Antibody Fv variants against a Verrucomicrobiota gamma-butyrobetaine hydroxylase-like N-terminal domain-containing protein

Target sequence: MAVSLTQATVIGNELAVSFSDGEELYLPLPTLRRACPCAACQGEPDALGRVLRPVVELGAKAFDLVKIEPIGGYAIQIGWADGHSTGLFSFDYLRRLALIGG

Starting Fv, with its heavy and light chains each numbered sequentially: VH: EVQLVQSGAEVKKPGESLKISCKGSGYTFTKSRMGWVRQMPGKGLEWMGDINVKSSYTTYSEKFKVQVTISADKSISTAYLQWSSLKASDTAMYYCARTTYSLKNGKIIEDYYWGQGTLVTVSS VL: DIVMTQTPLSLSVTPGQPASISCRSSQSLVSSVYANGLHWYLQKPGQSPQLLIYKISDRASGVPDRFSGSGSGTDFTLKISRVEAEDVGVYYCSQDFRGVTTFGQGTKVEIK

Predicted complex (target, then binder):
């Protein structure tokens, strides 16, 4: 049986997520932003195969979550107040991030 | 049931260090956030910061960010508020407050509990 | 930080009469993404604060139904339909909308 997202909302400074199997995750917004999996945040290999991670100064708006969109039954797309919205957080990735806290 | 028991009143001199505690019982300590609130004599409530006990992620009010340290020890279900160097202006009542969240049946259920307070007096 | 402004700062009420306390935030607290983070506390003389209302309008466990909360955007209200002697103390609104909590100045409620 496929596990589906049942709820995603921000409570205080944490994203609260629940799934159809009863699992609940609580992820600090700064953790999510700094762990954004998109290429702009993680870098892409250049023509020589080297990964050059961009240096980005994150202001206060970078940690303000403004949009949550479910994607294809396996992920959420998160939009931030600084305009960054390219991060696709799979449910598996969210679970891995939550394990770091515990 | 749920109880938050804070350490006893303190009388200190300026420049001394201090660490006060808040011990929780009657709930799963790691499923909570523990906050600290200052109340100066005759004044209102001021949030100082909190700690997510499971992740150890700490959020501070800008006013208190460099003045205090918030921490927790999971093994004894205890949260701490700590000063490295007290000032007379730190004379106040300090409360711990527990917040927890549940996404039960698609609803957000929030619980709030307060400790009894710790009076800190800082005078020469 | 979001500033919370309470009015009035002091209120003297005849027993059995209604009372109303206003709380205004410097920014909107309404969001499709964030849970509503507006709460009301009562601090009775010599006691710790206690939660009355959370998420604008939800009564905490054991709170009598004479207490109600309402509002949206930047304007919020706590109402007591009939003030009783046990309701004396200082009432605070608070917000934790974006992970940083701030309190209003407090409203002292007395029986005249």
């Amino acid at each position: 049986m496929a596990v589906s997202l049942t709820q995603a909302t921000v409570i205080g400074n944490e994203l609260a997520v629940s799934f159809s199997d009863g699992e609940e995750l609580y992820l600090p917004l700064p953790t999510l932003r700094r762990a954004c999996p998109c290429a702009a945040c993680q870098g892409e290999p250049d023509a020589l195969g080297r990964v050059l991670r961009p240096v980005v100064e994150l202001g206060a708006k970078a940690f303000d979550l403004v949009k949550i969109e479910p994607i294809g039954g396996y992920a959420i797309q998160i939009g931030w107040a600084d305009g960054h919205s390219t991060g696709l957080f799979s449910f598996d990735y969210l679970r891995r991030l939550a394990l770091i806290g515990g | 049931e749920v109880q938050l028991v804070q350490s006893g009143a303190e009388v200190k001199k300026p420049g001394e260090s201090l660490k006060i505690s808040c011990k929780g019982s009657g709930y799963t300590f790691t499923k909570s956030r523990m906050g600290w609130v200052r109340q100066m004599p005759g004044k209102g409530l001021e949030w100082m910061g909190d700690i997510n006990v499971k992740s150890s992620y700490t959020t501070y009010s800008e006013k208190f960010k460099v003045q205090v340290t918030i921490s927790a020890d999971k093994s004894i279900s205890t949260a701490y508020l700590q000063w490295s160097s007290l000032k007379a202006s730190d004379t106040a009542m300090y409360y711990c407050a527990r917040t927890t969240y549940s996404l039960k049946n698609g609803k957000i259920i929030e619980d709030y509990y307060w400790g009894q307070g710790t009076l800190v007096t800082v005078s020469s | 930080d979001i500033v919370m402004t309470q009015t009035p700062l002091s209120l003297s009420v005849t027993p059995g009469q209604p009372a109303s306390i206003s709380c205004r935030s410097s920014q909107s607290l309404v969001s499709s993404v964030y849970a509503n983070g507006l709460h009301w506390y009562l601090q009775k003389p010599g006691q710790s604060p206690q939660l009355l209302i959370y998420k604008i309008s939800d009564r905490a466990s054991g709170v009598p139904d004479r207490f109600s909360g309402s509002g949206s955007g930047t304007d919020f209200t706590l109402k007591i339909s009939r003030v009783e002697a046990e309701d004396v103390g200082v009432y605070y609104c608070s917000q934790d909308f974006r992970g940083v909590t701030t309190f209003g100045q407090g409203t002292k409620v007395e029986i005249k």

All structures and effects on binding described here are computed predictions, not measurements.

Design 1. The replacements are heavy Gly106Leu, light Asp96Leu and light Arg98Gln. Gly106 and Asp96 only graze target Gln7 and Gly12, respectively, while Arg98 forms a salt bridge with target Asp64. Together they are expected to leave the complex about unchanged. The leucines pack against those same neighbors and Gln98 hydrogen-bonds to Asp64, so added packing may offset the lost charge pair. The starting Fv remains the parent sequence, on which the next design is built.

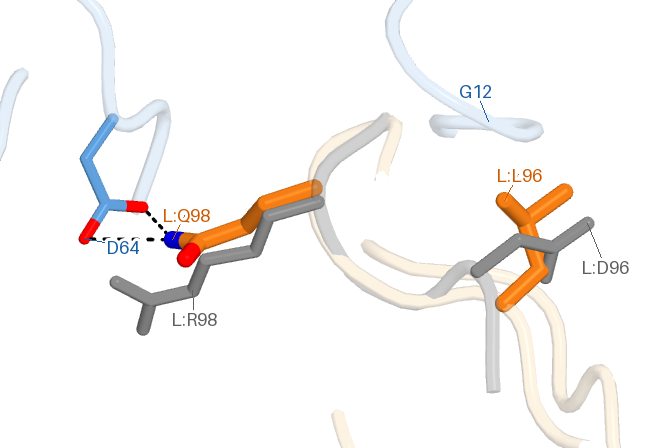
Light Arg98Gln and Asp96Leu beside target Gly12 and Asp64, with old side chains gray, new ones orange and target residues blue. Dashes in these pictures mark polar contacts in a single prediction; the text counts only contacts that most of the models share.

Design 2. Light Tyr34Arg replaces a ring that rests on target Val10 and hydrogen-bonds to the target Leu65 backbone. The predicted hold is tighter than that of the parent sequence. Arg34 keeps the Val10 contact, bonds to the target Gly12 backbone and pairs with target Asp64, although light Gly99 loses its own bond to Gly12. The new salt bridge probably drives the gain, and Arg34 is carried forward.

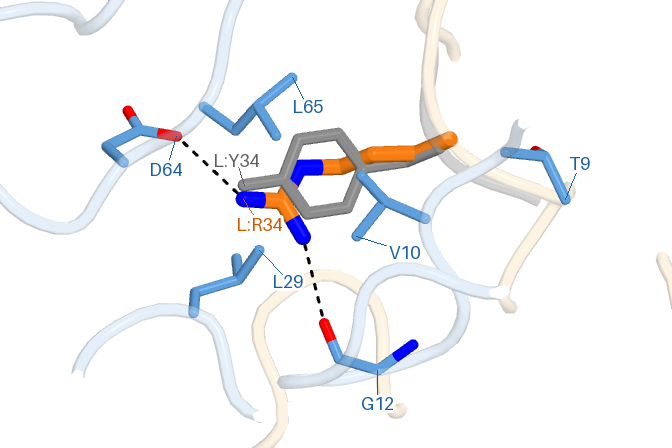
Light Tyr34Arg with target Val10, Gly12, Asp64 and Leu65.

Design 3. Heavy Leu103Ala and light Val33Gly shorten two hydrophobic side chains. Leu103 lies across target Gln7, Ala16 to Ser18 and Glu24; Val33 covers target Leu65 to Ile68 and bonds through its backbone to target Thr9 and Val10. The variant is predicted to bind far worse than the parent sequence and is dropped. No reliable pose emerges. Lost packing on the target's strands is a plausible cause, but the two replacements cannot be separated.

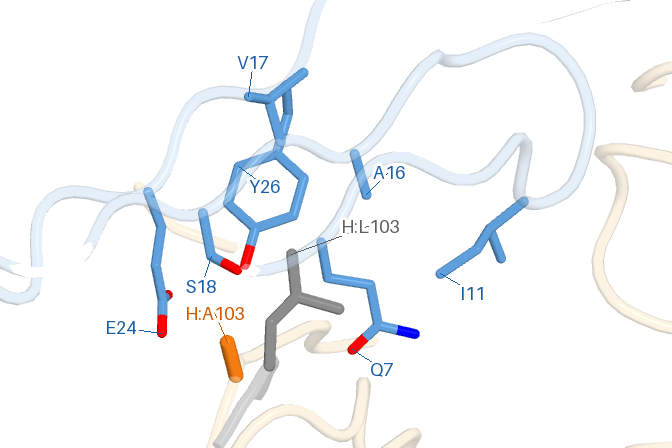
Heavy Leu103Ala with target Gln7, Ala16, Val17, Ser18 and Glu24.

Design 4. Light Arg34Thr removes the arginine that contacts target Val10, Gly12 and Asp64. The computed verdict on binding is unfavorable. Threonine retains only the Val10 contact, presumably because a short, neutral side chain cannot reach and pair with Asp64. Arg34 stays.

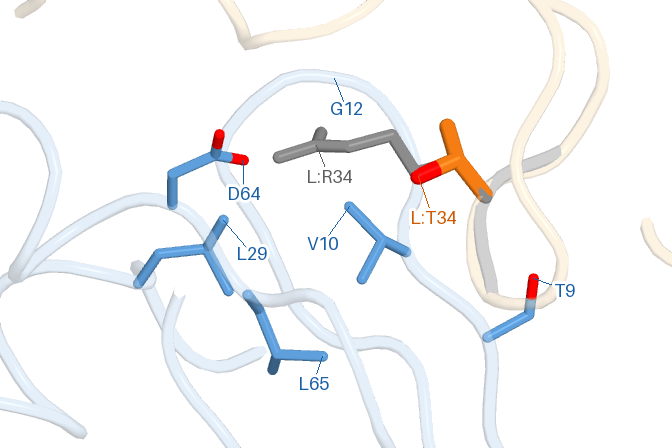
Light Arg34Thr near target Val10, Gly12 and Asp64.

Design 5. Light Arg34Phe puts a ring in place of the same arginine and its links to target Val10, Gly12 and Asp64. It is expected to weaken the complex. Phe34 packs only against Val10; light Gly99 regains its Gly12 bond, but heavy Tyr101 and Leu103 lose backbone bonds to the target. With tyrosine, threonine and phenylalanine all behind arginine, charge seems to matter more than bulk. Arg34 is retained.

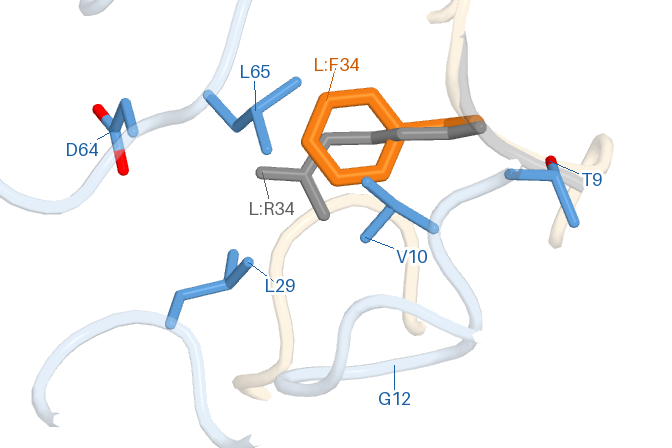
Light Arg34Phe near target Val10, Gly12 and Asp64.

Design 6. Heavy Tyr57Ile accompanies light Val33Phe and Arg98Asn. On the target, Tyr57 rests against Pro28 and Pro30, Val33 covers Leu65 to Ile68, and Arg98 pairs with Asp64. The modelled hold is looser, so the parent sequence stands. Ile57 keeps both prolines and Phe33 keeps the backbone bonds but leaves Leu65, while Asn98 hardly reaches the target. The missing salt bridge may contribute, although design 1 loses it without a net penalty.

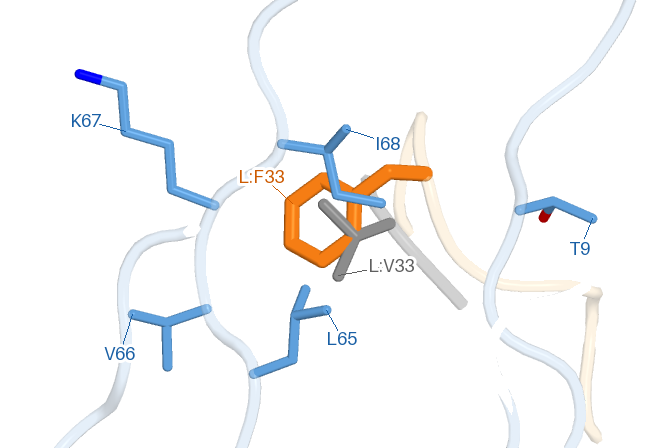
Light Val33Phe with target Thr9 and Leu65 to Ile68.

Design 7. Heavy Leu103Thr and light Val33Trp alter the residues covering the target's Ala16 to Ser18 and Leu65 to Ile68 stretches. The variant is a worse predicted binder than the parent sequence and is set aside. Trp33 preserves most of valine's contacts, but Thr103 merely brushes target Glu24, and heavy Tyr101 loses target Tyr26. This suggests that heavy 103 needs a larger hydrophobic side chain, though tryptophan may share the blame.

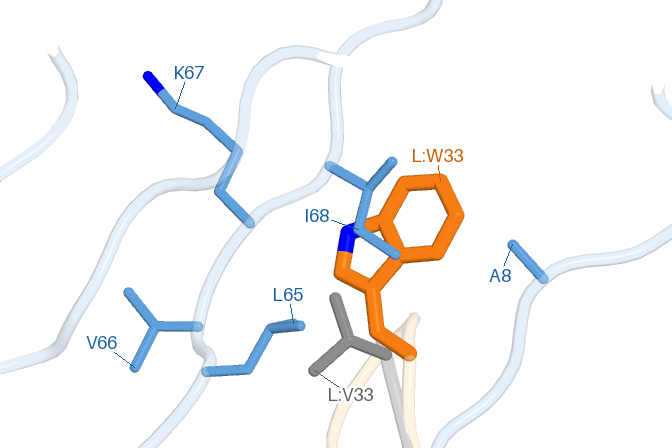
Light Val33Trp with target Ala8 and Leu65 to Ile68.

Design 8. Heavy Tyr57Ala and Tyr101Met are combined with light Gly99Asn. Tyr57 contacts target Pro28 and Pro30, Tyr101 sits on target Ile11 and Tyr26, and Gly99 skims target Gly12 and Asn13. The predicted effect on binding is strongly unfavorable, and none is kept. The binder cannot be placed with confidence, so the loss of two aromatic contacts is only a possible explanation.

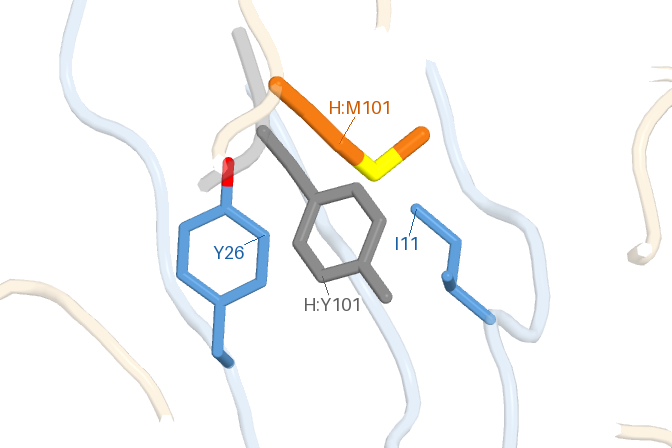
Heavy Tyr101Met, laid onto the earlier design's pose, with target Ile11 and Tyr26.

Design 9. Heavy Arg33Lys changes a CDR-H1 residue lying against target Glu14. The complex is expected to be about as stable as before. Lysine scarcely touches Glu14, suggesting that this packing contributes little. The parent sequence keeps arginine.

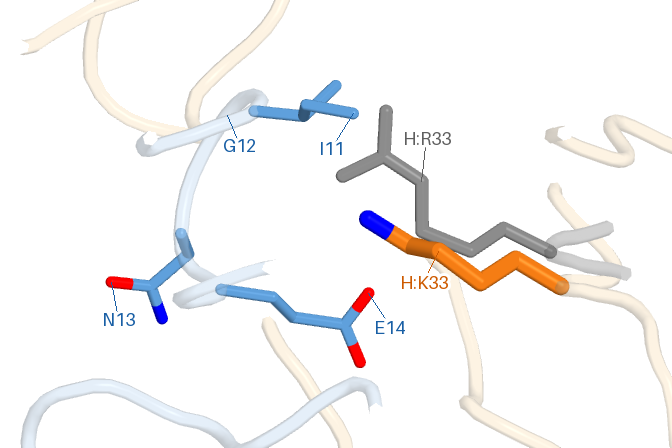
Heavy Arg33Lys beside target Ile11 to Glu14.

Design 10. The replacements are heavy Lys54Asp, heavy Tyr101Phe and light Asp96Phe. Lys54 grazes target Gly101 and Gly102, Tyr101 engages target Ile11 and Tyr26, and Asp96 just reaches target Gly12. The predicted hold is far looser, and the parent sequence stands. Without a dependable pose, contacts cannot show whether the reversed charge, the missing hydroxyl or the added bulk is responsible.

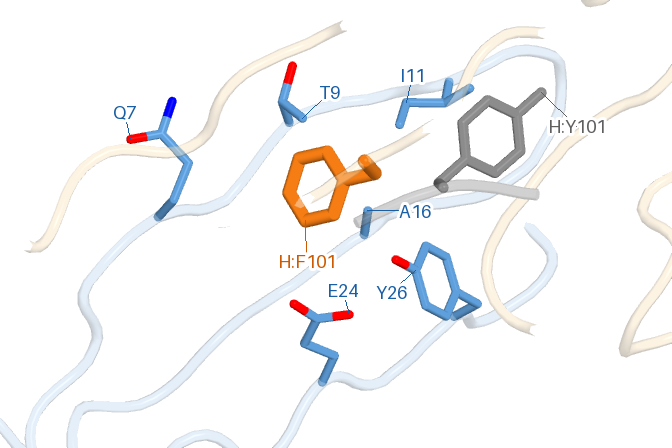
Heavy Tyr101Phe with target Thr9, Ile11, Glu24 and Tyr26.

Design 11. Light Gly99Tyr adds a large side chain where CDR-L3 only skims target Gly12 and Asn13. The variant is modelled as a worse binder than the parent sequence and is not kept. Yet Tyr99 packs against target Leu29, Phe63 and Asp64 and bonds to the backbone of the last two. These gains do not explain the result; the loop may need glycine's flexibility.

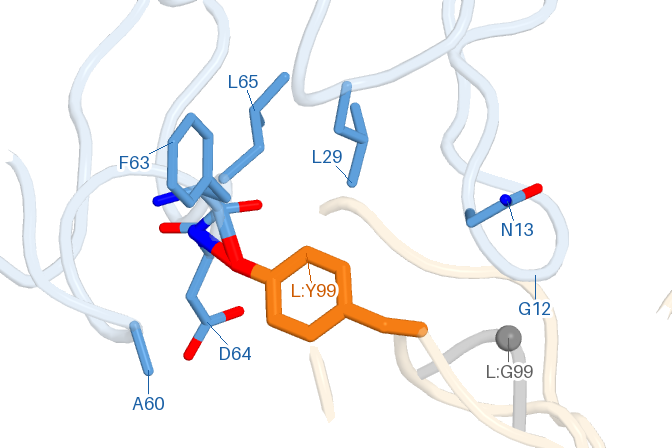
Light Gly99Tyr with target Gly12, Asn13, Leu29, Phe63 and Asp64.

Design 12. Light Val33Ile slightly enlarges the side chain over target Leu65 to Ile68. The computed binding verdict is roughly neutral, and valine stays. Ile33 loses target Lys67 and Ile68 but keeps the backbone bonds to target Thr9 and Val10, which may matter more than the exact extent of packing.

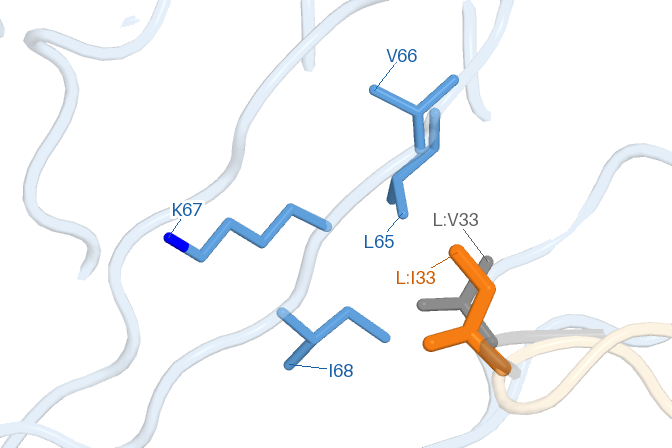
Light Val33Ile against target Leu65 to Ile68.

Design 13. Heavy Lys54Tyr and Ser55Phe put two rings in CDR-H2. Lys54 only brushes target Gly101 and Gly102, and Ser55 lies against Gly101. The pair is expected to strengthen the complex. Tyr54 packs on the target's C-terminal end and bonds to the backbone of its Ala98 and Leu99, while Phe55 reaches target Leu27 and Pro28. Burying this nonpolar surface probably helps, though neither replacement is tested alone. Both are carried forward.

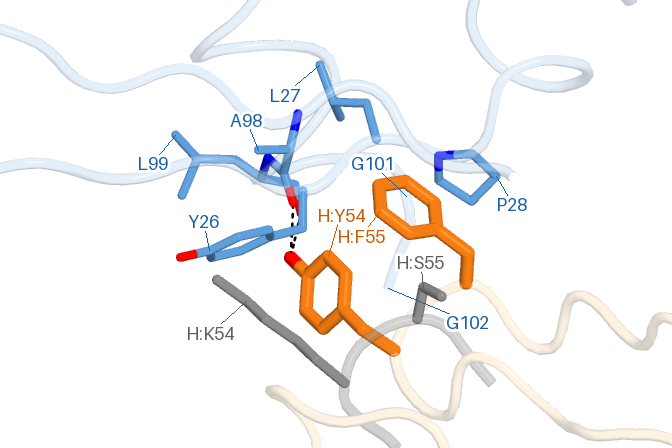
Heavy Lys54Tyr and Ser55Phe with target Leu27, Pro28, Ala98, Leu99 and Gly101.

Design 14. Heavy Arg33Lys, Asn52Arg and Tyr54Ala come together. Arg33 forms a salt bridge with target Glu14, Asn52 hydrogen-bonds to it, and Tyr54 contacts the target's C-terminal end. The predicted hold is tighter, and all three enter the parent sequence. Arg52 takes over the salt bridge and packs against target Tyr26 and Pro28, Lys33 still touches Glu14, and Ala54 makes a backbone bond with target Gly102. Heavy Phe55 gains target Leu97. The combination plausibly improves the fit around Glu14 and Phe55, and the ring at heavy 54 appears dispensable here.

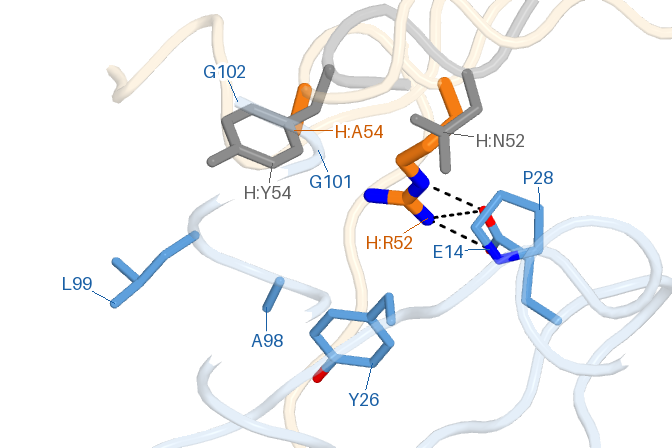
Heavy Tyr54Ala and Asn52Arg with target Glu14, Tyr26, Pro28 and Gly102.

Design 15. Heavy Ala54Pro and Tyr101Phe join light Arg34Ser. Ala54 bonds to target Gly102, Tyr101 engages target Ile11 and Tyr26, and Arg34 contacts target Val10, Gly12 and Asp64. The variant is predicted to bind far worse than the parent sequence and is dropped. Phe101 keeps tyrosine's contacts, but Pro54, which has no backbone NH, loses the Gly102 bond, and Ser34 retains only Val10. The lost salt bridge fits designs 4 and 5, though all three replacements may contribute.

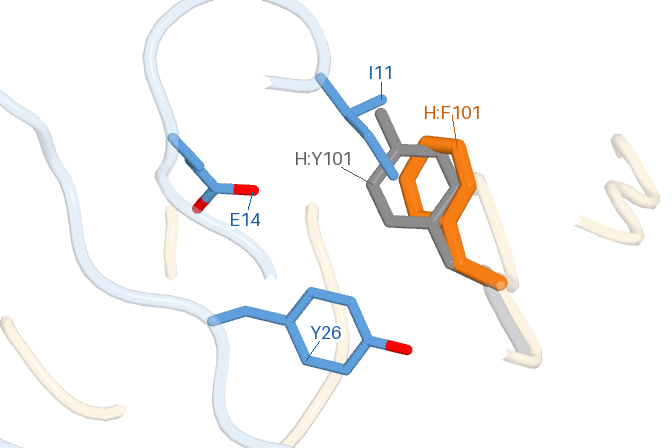
Heavy Tyr101Phe with target Ile11, Glu14 and Tyr26.

Design 14 is the best overall, with a confidently modelled interface and far better predicted binding than the start. It carries light Tyr34Arg and heavy Arg33Lys, Asn52Arg, Lys54Ala and Ser55Phe.

Final sequence: VH: EVQLVQSGAEVKKPGESLKISCKGSGYTFTKSKMGWVRQMPGKGLEWMGDIRVAFSYTTYSEKFKVQVTISADKSISTAYLQWSSLKASDTAMYYCARTTYSLKNGKIIEDYYWGQGTLVTVSS VL: DIVMTQTPLSLSVTPGQPASISCRSSQSLVSSVRANGLHWYLQKPGQSPQLLIYKISDRASGVPDRFSGSGSGTDFTLKISRVEAEDVGVYYCSQDFRGVTTFGQGTKVEIK

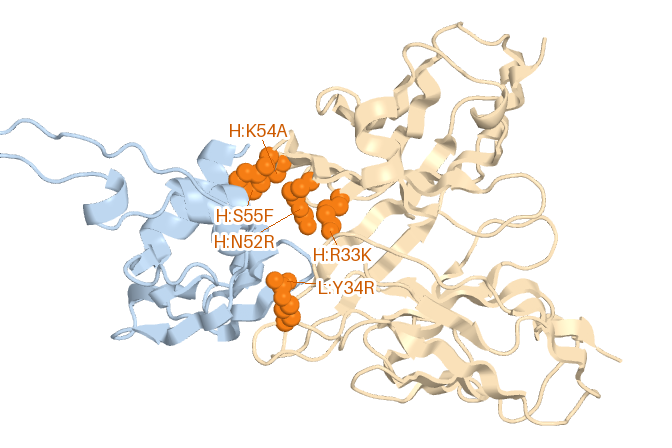
The final complex, with the target pale blue, the binder pale orange and side chains that differ from the start as orange spheres.

The predictions favor long, positive side chains facing the target's acidic residues. The clearest case is arginine at light 34, which joins light Arg98 at target Asp64; heavy Arg52 similarly meets target Glu14. They also favor hydrophobic cover: heavy Phe55 between target Leu27 and Leu97, heavy Tyr57 on target Pro28 and Pro30, and heavy Tyr101 and Leu103 across the strands. Support for these heavy-chain positions comes only from combined replacements. At light 33, valine or isoleucine suits the backbone pairing with target Thr9 and Val10.

The predictions disfavor neutral residues at light 34 and tyrosine at light 99, despite its extra contacts. Combinations that shrink heavy Leu103, replace heavy Tyr57 or Tyr101, or put glycine or a large ring at light 33 also fare worse.